The target is the FKBP-type PPIase domain of trigger factor from Chlorobium phaeobacteroides.

Target sequence: TDTVIGDVEKLDAAGEPEEGGKTENHHFNLEYLPEDNPFRISLEGAKAGETVNVATTQKDPNTPVVSYRITVKEVKRLELP

Starting antibody Fv, numbered sequentially along each chain: VH: QVQLQESGPGLVKPSETLSLTCTVSGFSETNNIIHWVRQAPGKGLEWLGVILKSGKTYYNTPFTSRLTISVDTSKNQFSLKLSSVTAADTAVYYCARDEGRAFDHWGQGTLVTVSS VL: EIVLTQSPDFQSVTPKEKVTITCRASQSVFDNLHWYQQKPDQSPKLLIKHASQSASGIPSRFSGSGSGTDFTLTINSLEAEDAATYYCQQSFLYPFTFGQGTKLEIK

Predicted starting complex, target first:
């Protein structure tokens, strides 16, 4: 399974990065993210250089969807031993 | 309505295997995802592990060598086995249903005491 | 492993007052943070899921906020029945983890 390394930006309602909402070089070990985790779903198969948008799943219509933009910098593929 | 009930022996001797069952009842019965959580007396909650619908398991790091979680889907029963127990494993053991990765239903818990 | 640190560990409060409890994660869990209430000799009860969404049947005085690493559970007008221990829990990645708990008592 892959480890995806990228910069993560939280987006406001207009789709623009929020001030102070950036995390650089976040490590996503996809195997350890639950299968219904939106980050796992969106990052599966991602490649270095891609920009991926992730929206949180909200079941309450009164709760705003939170969106993130991920700039994928590196994908480390771990093959089964 | 979903209901969860833990069952098993209340007393286990040191070095033996603790064995518990969680029975899940109610509609929507197929393929529930059940996590196990424990709580030592006077202490906080400790996640133990989960078995997914695929049969894949994840265990908390300190338990990877001693813990086995399984399911009998025909009976909607989940099992926990923890081998080589010590007094530190004395706790109330809960099963909890995963709904959107939050635990929306919990069993009442069963106290297991590890004592000679 | 993601460590969740709650604050305070213990708080003695007067009814009708506003209470805040914080949970800090050792790395971002985004909105994958849930809150539970546990009364003595009872199972935990889900209060808030996904940082800010109220669970079914939870009184409106309970609310949650935050994202990333810093989260807050707020009880806007404390009731005597709210005396309990409160836990945060992250579900961003395995292993899932809980905070150490915050015990609220009524003065």
């Amino acid at each position: 399974t892959d480890t995806v390394i990228g910069d993560v930006e939280k987006l406001d309602a207009a789709g623009e990065p929020e001030e102070g909402g950036k995390t650089e070089n976040h490590h996503f070990n996809l195997e350890y993210l639950p299968e219904d985790n939106p980050f796992r779903i969106s990052l599966e198969g991602a490649k270095a250089g891609e920009t991926v948008n992730v929206a949180t799943t909200q079941k309450d219509p009164n709760t705003p969807v939170v969106s993130y933009r991920i700039t994928v910098k590196e994908v480390k593929r771990l093959e089964l031993p | 309505q979903v209901q969860l009930q833990e069952s098993g022996p209340g007393l286990v001797k040191p070095s033996e295997t603790l064995s518990l069952t969680c029975t899940v009842s109610g509609f929507s019965e197929t393929n529930n995802i059940i996590h196990w959580v424990r709580q030592a007396p006077g202490k906080g909650l400790e996640w133990l592990g989960v078995i997914l619908k695929s049969g894949k398991t994840y265990y908390n790091t300190p338990f990877t060598s001693r813990l086995t979680i399984s399911v009998d889907t025909s009976k909607n029963q989940f099992s926990l086995k923890l081998s080589s127990v010590t007094a530190a494993d004395t706790a109330v053991y809960y099963c909890a249903r995963d709904e959107g990765r939050a635990f929306d239903h919990w069993g009442q818990g069963t106290l297991v005491t590890v004592s000679s | 492993e993601i460590v969740l640190t709650q604050s305070p560990d213990f708080q003695s409060v007067t009814p009708k007052e506003k209470v805040t409890i914080t949970c800090r994660a050792s790395q971002s869990v985004f909105d994958n943070l849930h809150w539970y209430q546990q009364k003595p000799d009872q199972s935990p009860k889900l209060l808030i899921k996904h940082a800010s969404q109220s669970a079914s049947g939870i009184p409106s005085r309970f609310s949650g906020s935050g994202s990333g690493t810093d989260f807050t559970l707020t009880i806007n007008s404390l009731e005597a029945e709210d005396a309990a221990t409160y836990y945060c829990q992250q579900s961003f990645l395995y292993p899932f983890t809980f905070g150490q708990g915050t015990k609220l008592e009524i003065k």

All structures and binding effects described here are computed predictions, not measurements.

## Mutant 1: heavy 56

K to R at heavy position 56 has a favorable predicted effect on binding. Both side chains form a salt bridge with target E31, so the contacts alone do not explain the gain. Arginine's broader charged group may pair better with the carboxylate. This mutant becomes the running best.

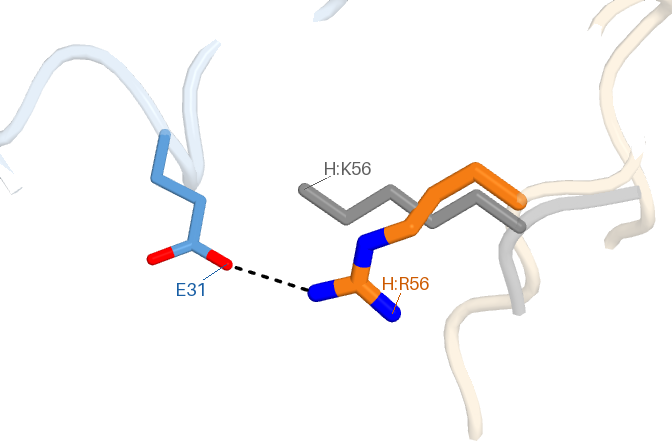
K to R at heavy position 56 beside target E31, with the old side chain gray, the new one orange and the target blue. Here and below, any dashes link polar atoms that lie close in one sampled model; the description keeps to bonds found in a majority of the models.

## Mutant 2: heavy 58 and 100, light 53 and 94

The substitutions are Y to I at heavy position 58, G to H at heavy 100, Q to L at light 53 and Y to T at light 94. Our model estimates that they greatly diminish binding. No reliable complex emerges. Both tyrosines rest against target Y32 in the running best, so losing their rings is a plausible cause.

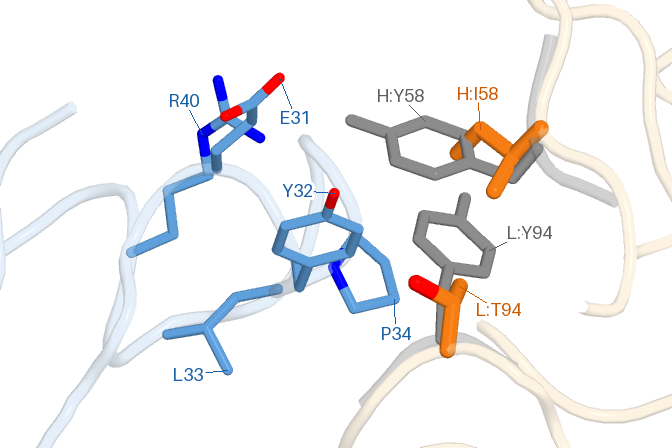
Y to T at light 94 and Y to I at heavy 58, overlaid on the earlier pose near target E31, Y32 and P34.

## Mutant 3: light 28 and 92

Following S to L at light position 28 and F to L at light 92, the binder is expected to bind far less tightly. Its placement becomes uncertain. Light S28 only grazes target H26, whereas light F92 sits against target F28, L33, N37 and F39. Leucine may fill that largely hydrophobic patch poorly, although neither substitution is tested alone.

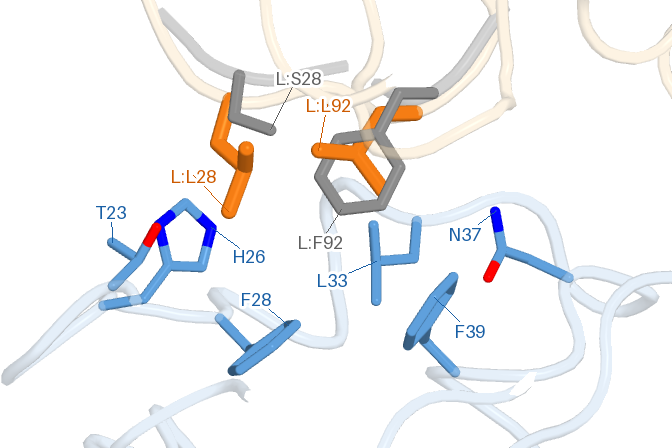
F to L at light 92 and S to L at light 28, with target H26, F28, L33 and F39.

## Mutant 4: light 93

L to E at light position 93, placed in the running best, shifts predicted binding unfavorably. Both residues merely brush target Y32, L33 and P34, so the contacts leave the loss unexplained.

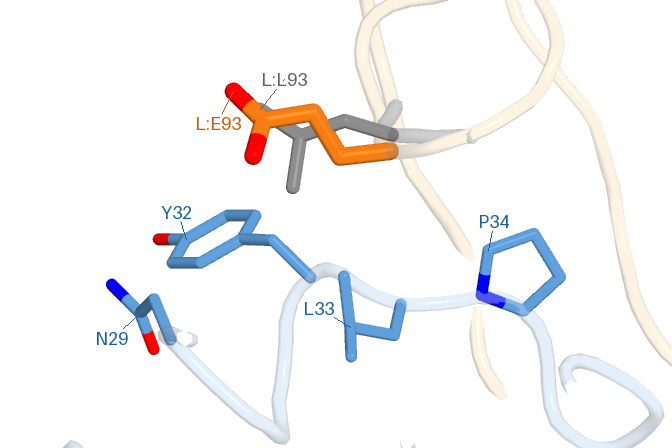
L to E at light 93, near target Y32, L33 and P34.

## Mutant 5: heavy 100 and 101, light 53 and 94

This mutant combines G to D at heavy position 100, R to L at heavy 101, Q to V at light 53 and Y to M at light 94. The predicted effect is strongly unfavorable, with no dependable pose. It removes both the charge pairing heavy R101 with target D36 and the light Y94 ring, and either loss could contribute.

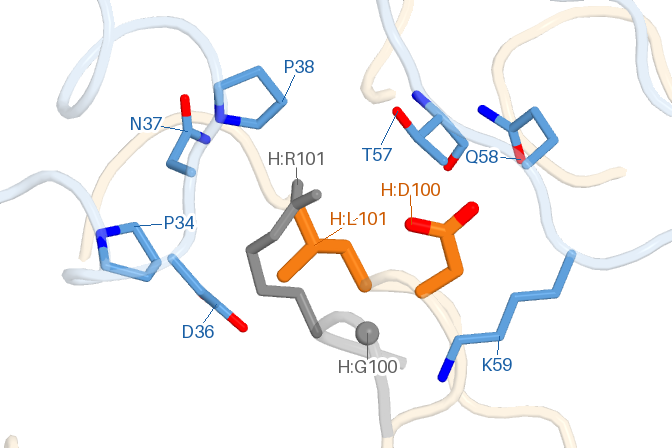
R to L at heavy 101 and G to D at heavy 100, with target P34, D36 and K59.

## Mutant 6: heavy 101, light 31, 92 and 96

For R to Y at heavy position 101, D to Y at light 31, F to V at light 92 and F to Y at light 96, our model estimates much weaker binding. The new contacts are uncertain. The salt bridge from heavy 101 to target D36 cannot survive, and valine is probably too short to span target F28, L33 and F39.

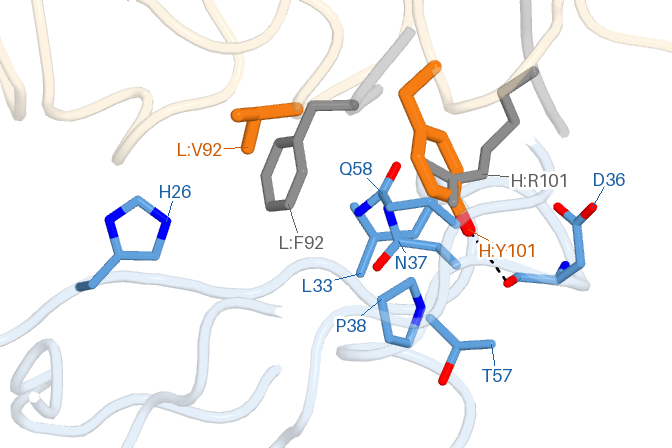
R to Y at heavy 101 and F to V at light 92, with target L33, D36 and N37.

## Mutant 7: heavy 52, light 30, 31 and 94

After L to F at heavy position 52, F to I at light 30, D to L at light 31 and Y to L at light 94, binding is expected to be far weaker. No convincing arrangement is found. In the running best, light F30 nestles among target V8, H26, F28, F39 and Y68, while light D31 hydrogen-bonds to target T56. Disturbing this pair may account for part of the loss.

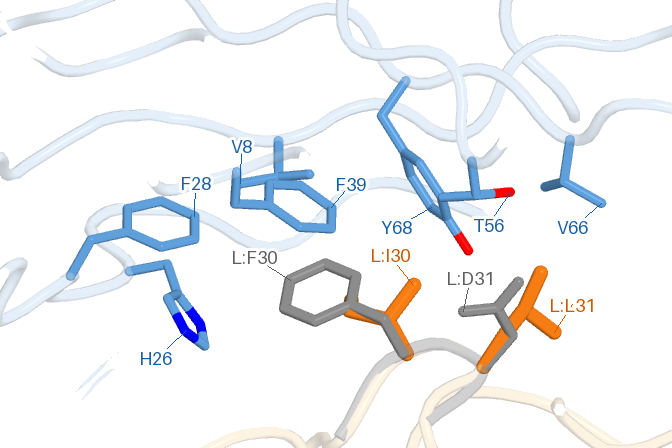
F to I at light 30 and D to L at light 31, overlaid on the earlier pose near target F28, F39, T56 and Y68.

## Mutant 8: heavy 98, light 94

D to R at heavy position 98 and Y to M at light 94, introduced together, shift predicted binding sharply downward. The pose is unresolved. Heavy D98 has no stable target contact, while light Y94 lies against target Y32 and P34, making the tyrosine's loss the likelier cause.

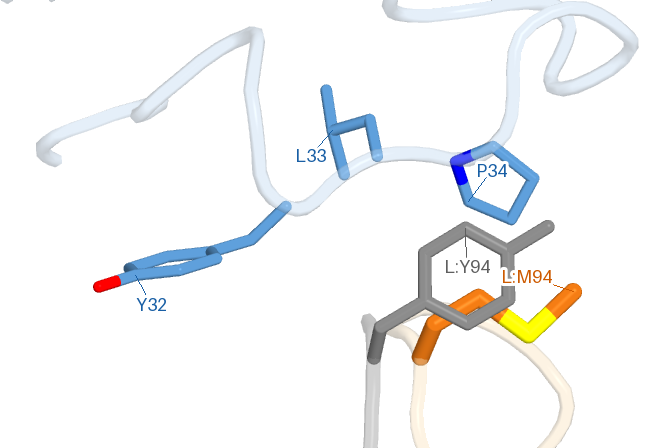
Y to M at light 94, with target Y32, L33 and P34.

## Mutant 9: light 30 and 31

F to Y at light position 30 with D to T at light 31 has a very unfavorable computed effect. The binder cannot be placed reliably. The added hydroxyl may suit the mostly nonpolar surroundings of light F30 badly, or threonine may disrupt the hydrogen bond to target T56.

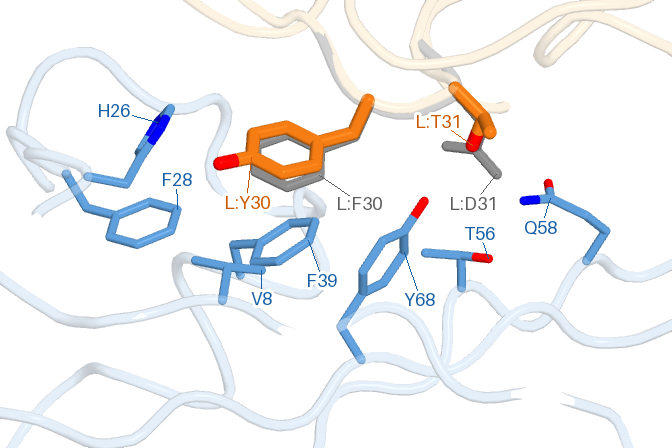
F to Y at light 30 and D to T at light 31, overlaid on the earlier pose near target F28, F39 and T56.

## Mutant 10: light 94

Our model estimates that Y to M at light position 94 alone greatly diminishes binding. No trustworthy pose remains. Methionine can still offer a backbone hydrogen bond to target Y32, which suggests that the ring's packing against target Y32 and P34 matters here. This substitution could suffice to explain mutants 5 and 8.

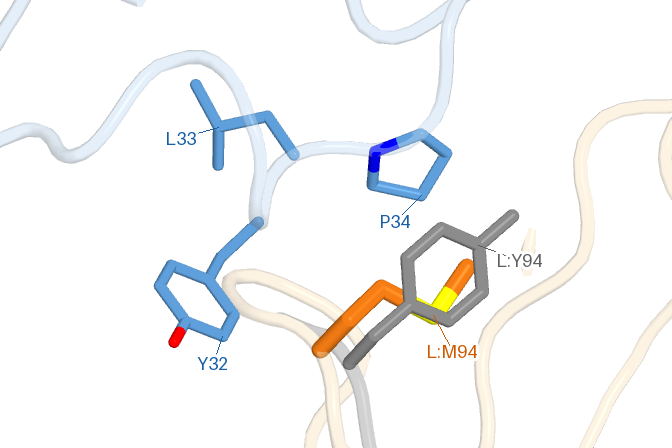
Y to M at light 94, beside target Y32, L33 and P34.

## Mutant 11: heavy 98 and 100

Following D to R at heavy position 98 and G to D at heavy 100, the binder is predicted to bind more tightly. Heavy R98 forms salt bridges with target E35 and D36, where aspartate has no lasting contact. Heavy D100 finds no steady partner, and heavy R101 leaves target P34 and D36 for P38 and the T56 backbone.

Matching the acidic loop with heavy R98 probably helps, though the two substitutions are not separated. Both enter the running best.

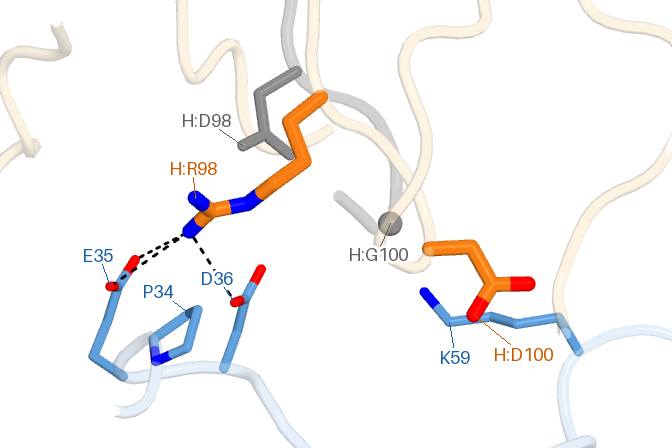
D to R at heavy 98 and G to D at heavy 100, with target E35, D36 and K59.

## Mutant 12: heavy 56 and 101

R to K at heavy position 56 and R to L at heavy 101 leave predicted binding about where it is. Lysine keeps the salt bridge to target E31. Leucine settles against target P34, D36 and N37, while light D31 loses hold of target T56. With heavy R98 serving the acidic loop, charge at heavy 101 may be dispensable. The running best is unchanged.

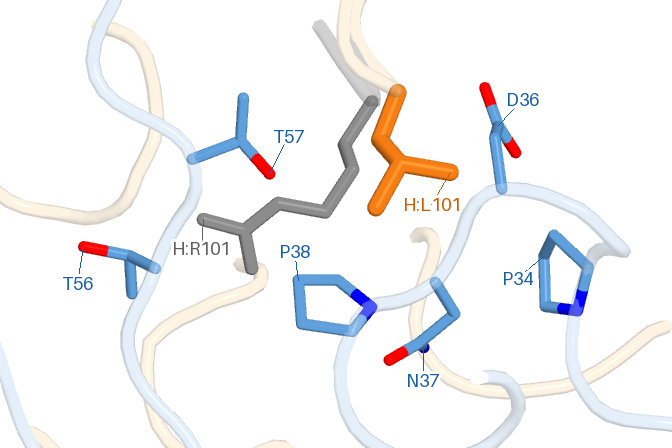
R to L at heavy 101, with target P34, D36, N37 and P38.

## Mutant 13: heavy 101, light 94

R to L at heavy position 101 with Y to M at light 94 is computed to be unfavorable for binding. Leucine contacts target P34 and N37. Methionine keeps the backbone hydrogen bond to target Y32 and the contact with P34, but lacks tyrosine's packing on Y32 and hydrogen bond to E35, which may explain the drop.

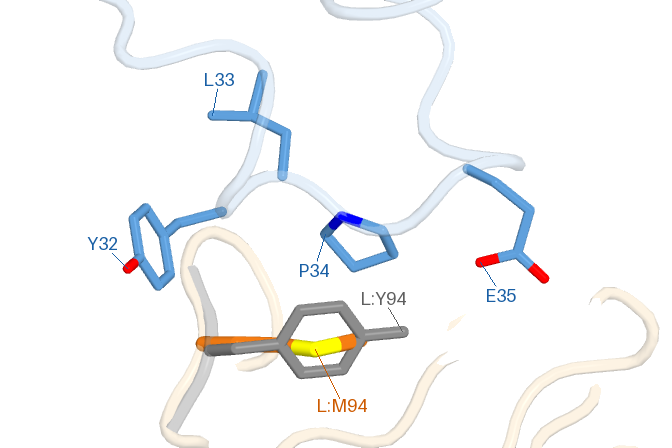
Y to M at light 94, with target Y32, P34 and E35.

## Mutant 14: light 94

For Y to M at light position 94 alone, now alongside heavy R98 and D100, our model estimates a large loss of binding. The same side-chain contacts with target Y32 and E35 disappear. The milder loss in mutant 13 suggests that heavy L101 partly compensates.

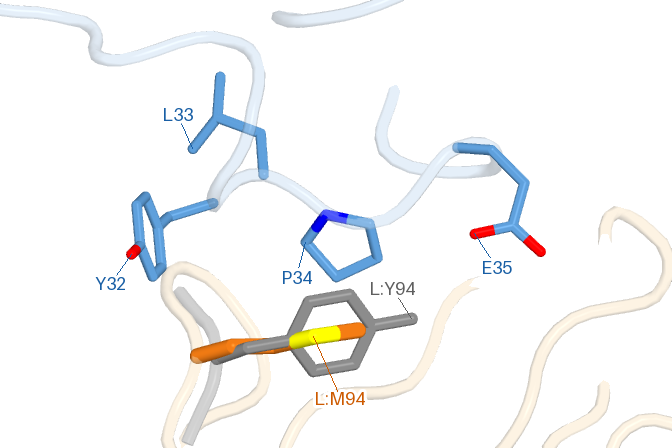
Y to M at light 94, near target Y32, L33, P34 and E35.

## Mutant 15: heavy 32 and 101, light 93 and 94

Following N to Q at heavy position 32, R to L at heavy 101, L to E at light 93 and Y to M at light 94, the binder is expected to bind more tightly. Heavy L101 lies against target P34 and D36, and light F92 gains packing and a backbone hydrogen bond with target N37. Light D31 loses its hydrogen bonds to target T56 and Y68.

Only heavy Q32 and light E93 distinguish this mutant from mutant 13, yet the first has no persistent target contact and the second only skims the surface. The contacts do not explain the reversal. Both light substitutions lower predicted binding when tried alone, so their effects appear to depend on context. All four are carried forward.

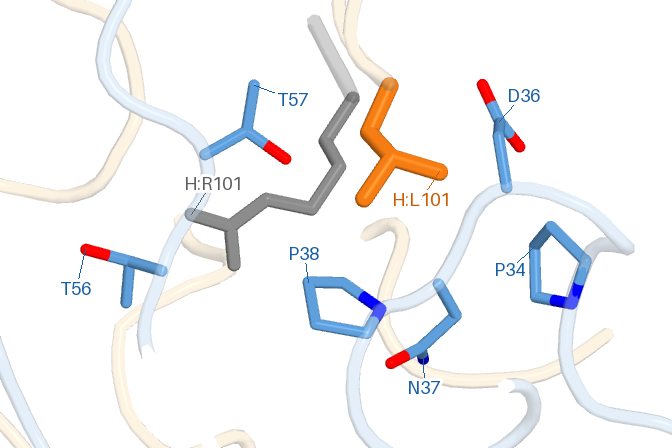
R to L at heavy 101, with target P34, D36, P38 and T56.

## Mutant 16: light 92

F to M at light position 92, placed in the running best, leaves modelled binding roughly unchanged. Methionine retains the packing against target F28, L33 and F39 and the backbone hydrogen bond to N37. A long, flexible hydrophobic side chain apparently can replace the ring here. The running best keeps phenylalanine.

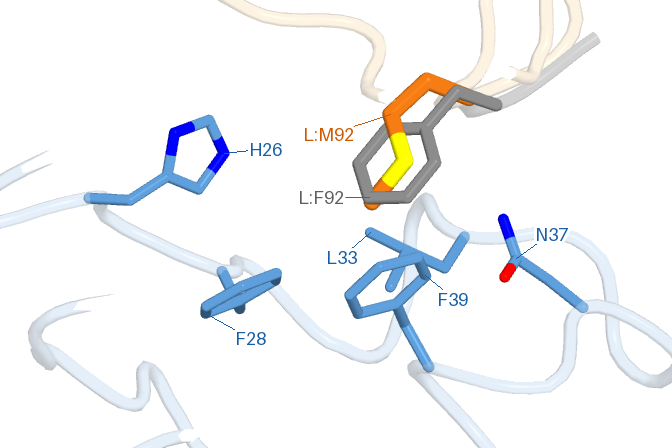
F to M at light 92, with target F28, L33, N37 and F39.

## What the predictions favor

Mutant 15 is the overall best, with a confidently modelled interface and far better predicted binding than the start.

Final sequence: VH: QVQLQESGPGLVKPSETLSLTCTVSGFSETNQIIHWVRQAPGKGLEWLGVILKSGRTYYNTPFTSRLTISVDTSKNQFSLKLSSVTAADTAVYYCARREDLAFDHWGQGTLVTVSS VL: EIVLTQSPDFQSVTPKEKVTITCRASQSVFDNLHWYQQKPDQSPKLLIKHASQSASGIPSRFSGSGSGTDFTLTINSLEAEDAATYYCQQSFEMPFTFGQGTKLEIK

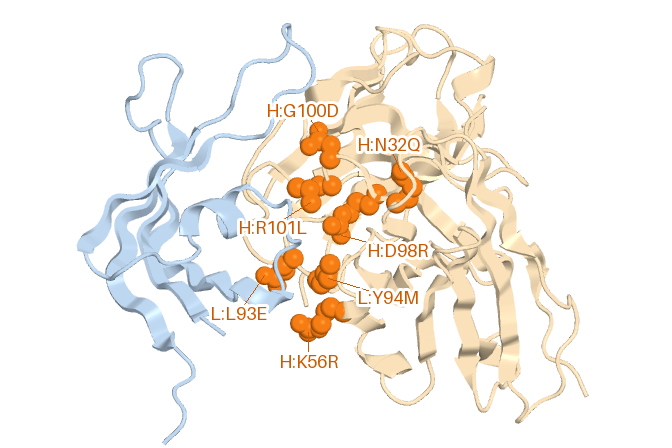
The final complex, with the target pale blue, the binder pale orange and side chains that differ from the start as orange spheres.

On the heavy chain, the predictions favor complementary charges: arginine at 56 for target E31, arginine at 98 (gained together with heavy D100) for target E35 and D36, and the unvaried E99 for target K59. Heavy Y58 contacts target E31 and Y32, and with heavy R98 present, leucine at heavy 101 can cover target P34.

On the light chain, they favor phenylalanine at 30 and phenylalanine or methionine at 92, against the hydrophobic patch around target F28 and F39. Light 94 supplies a backbone hydrogen bond to target Y32 and, with light F96, packing against target P34. Tyrosine is the safer residue at light 94, since methionine comes out ahead only alongside heavy Q32, heavy L101 and light E93.

The predictions argue against introducing light E93 or M94 alone. More tentatively, because these appear only in combinations, they disfavor isoleucine or tyrosine at light 30 and leucine or valine at light 92.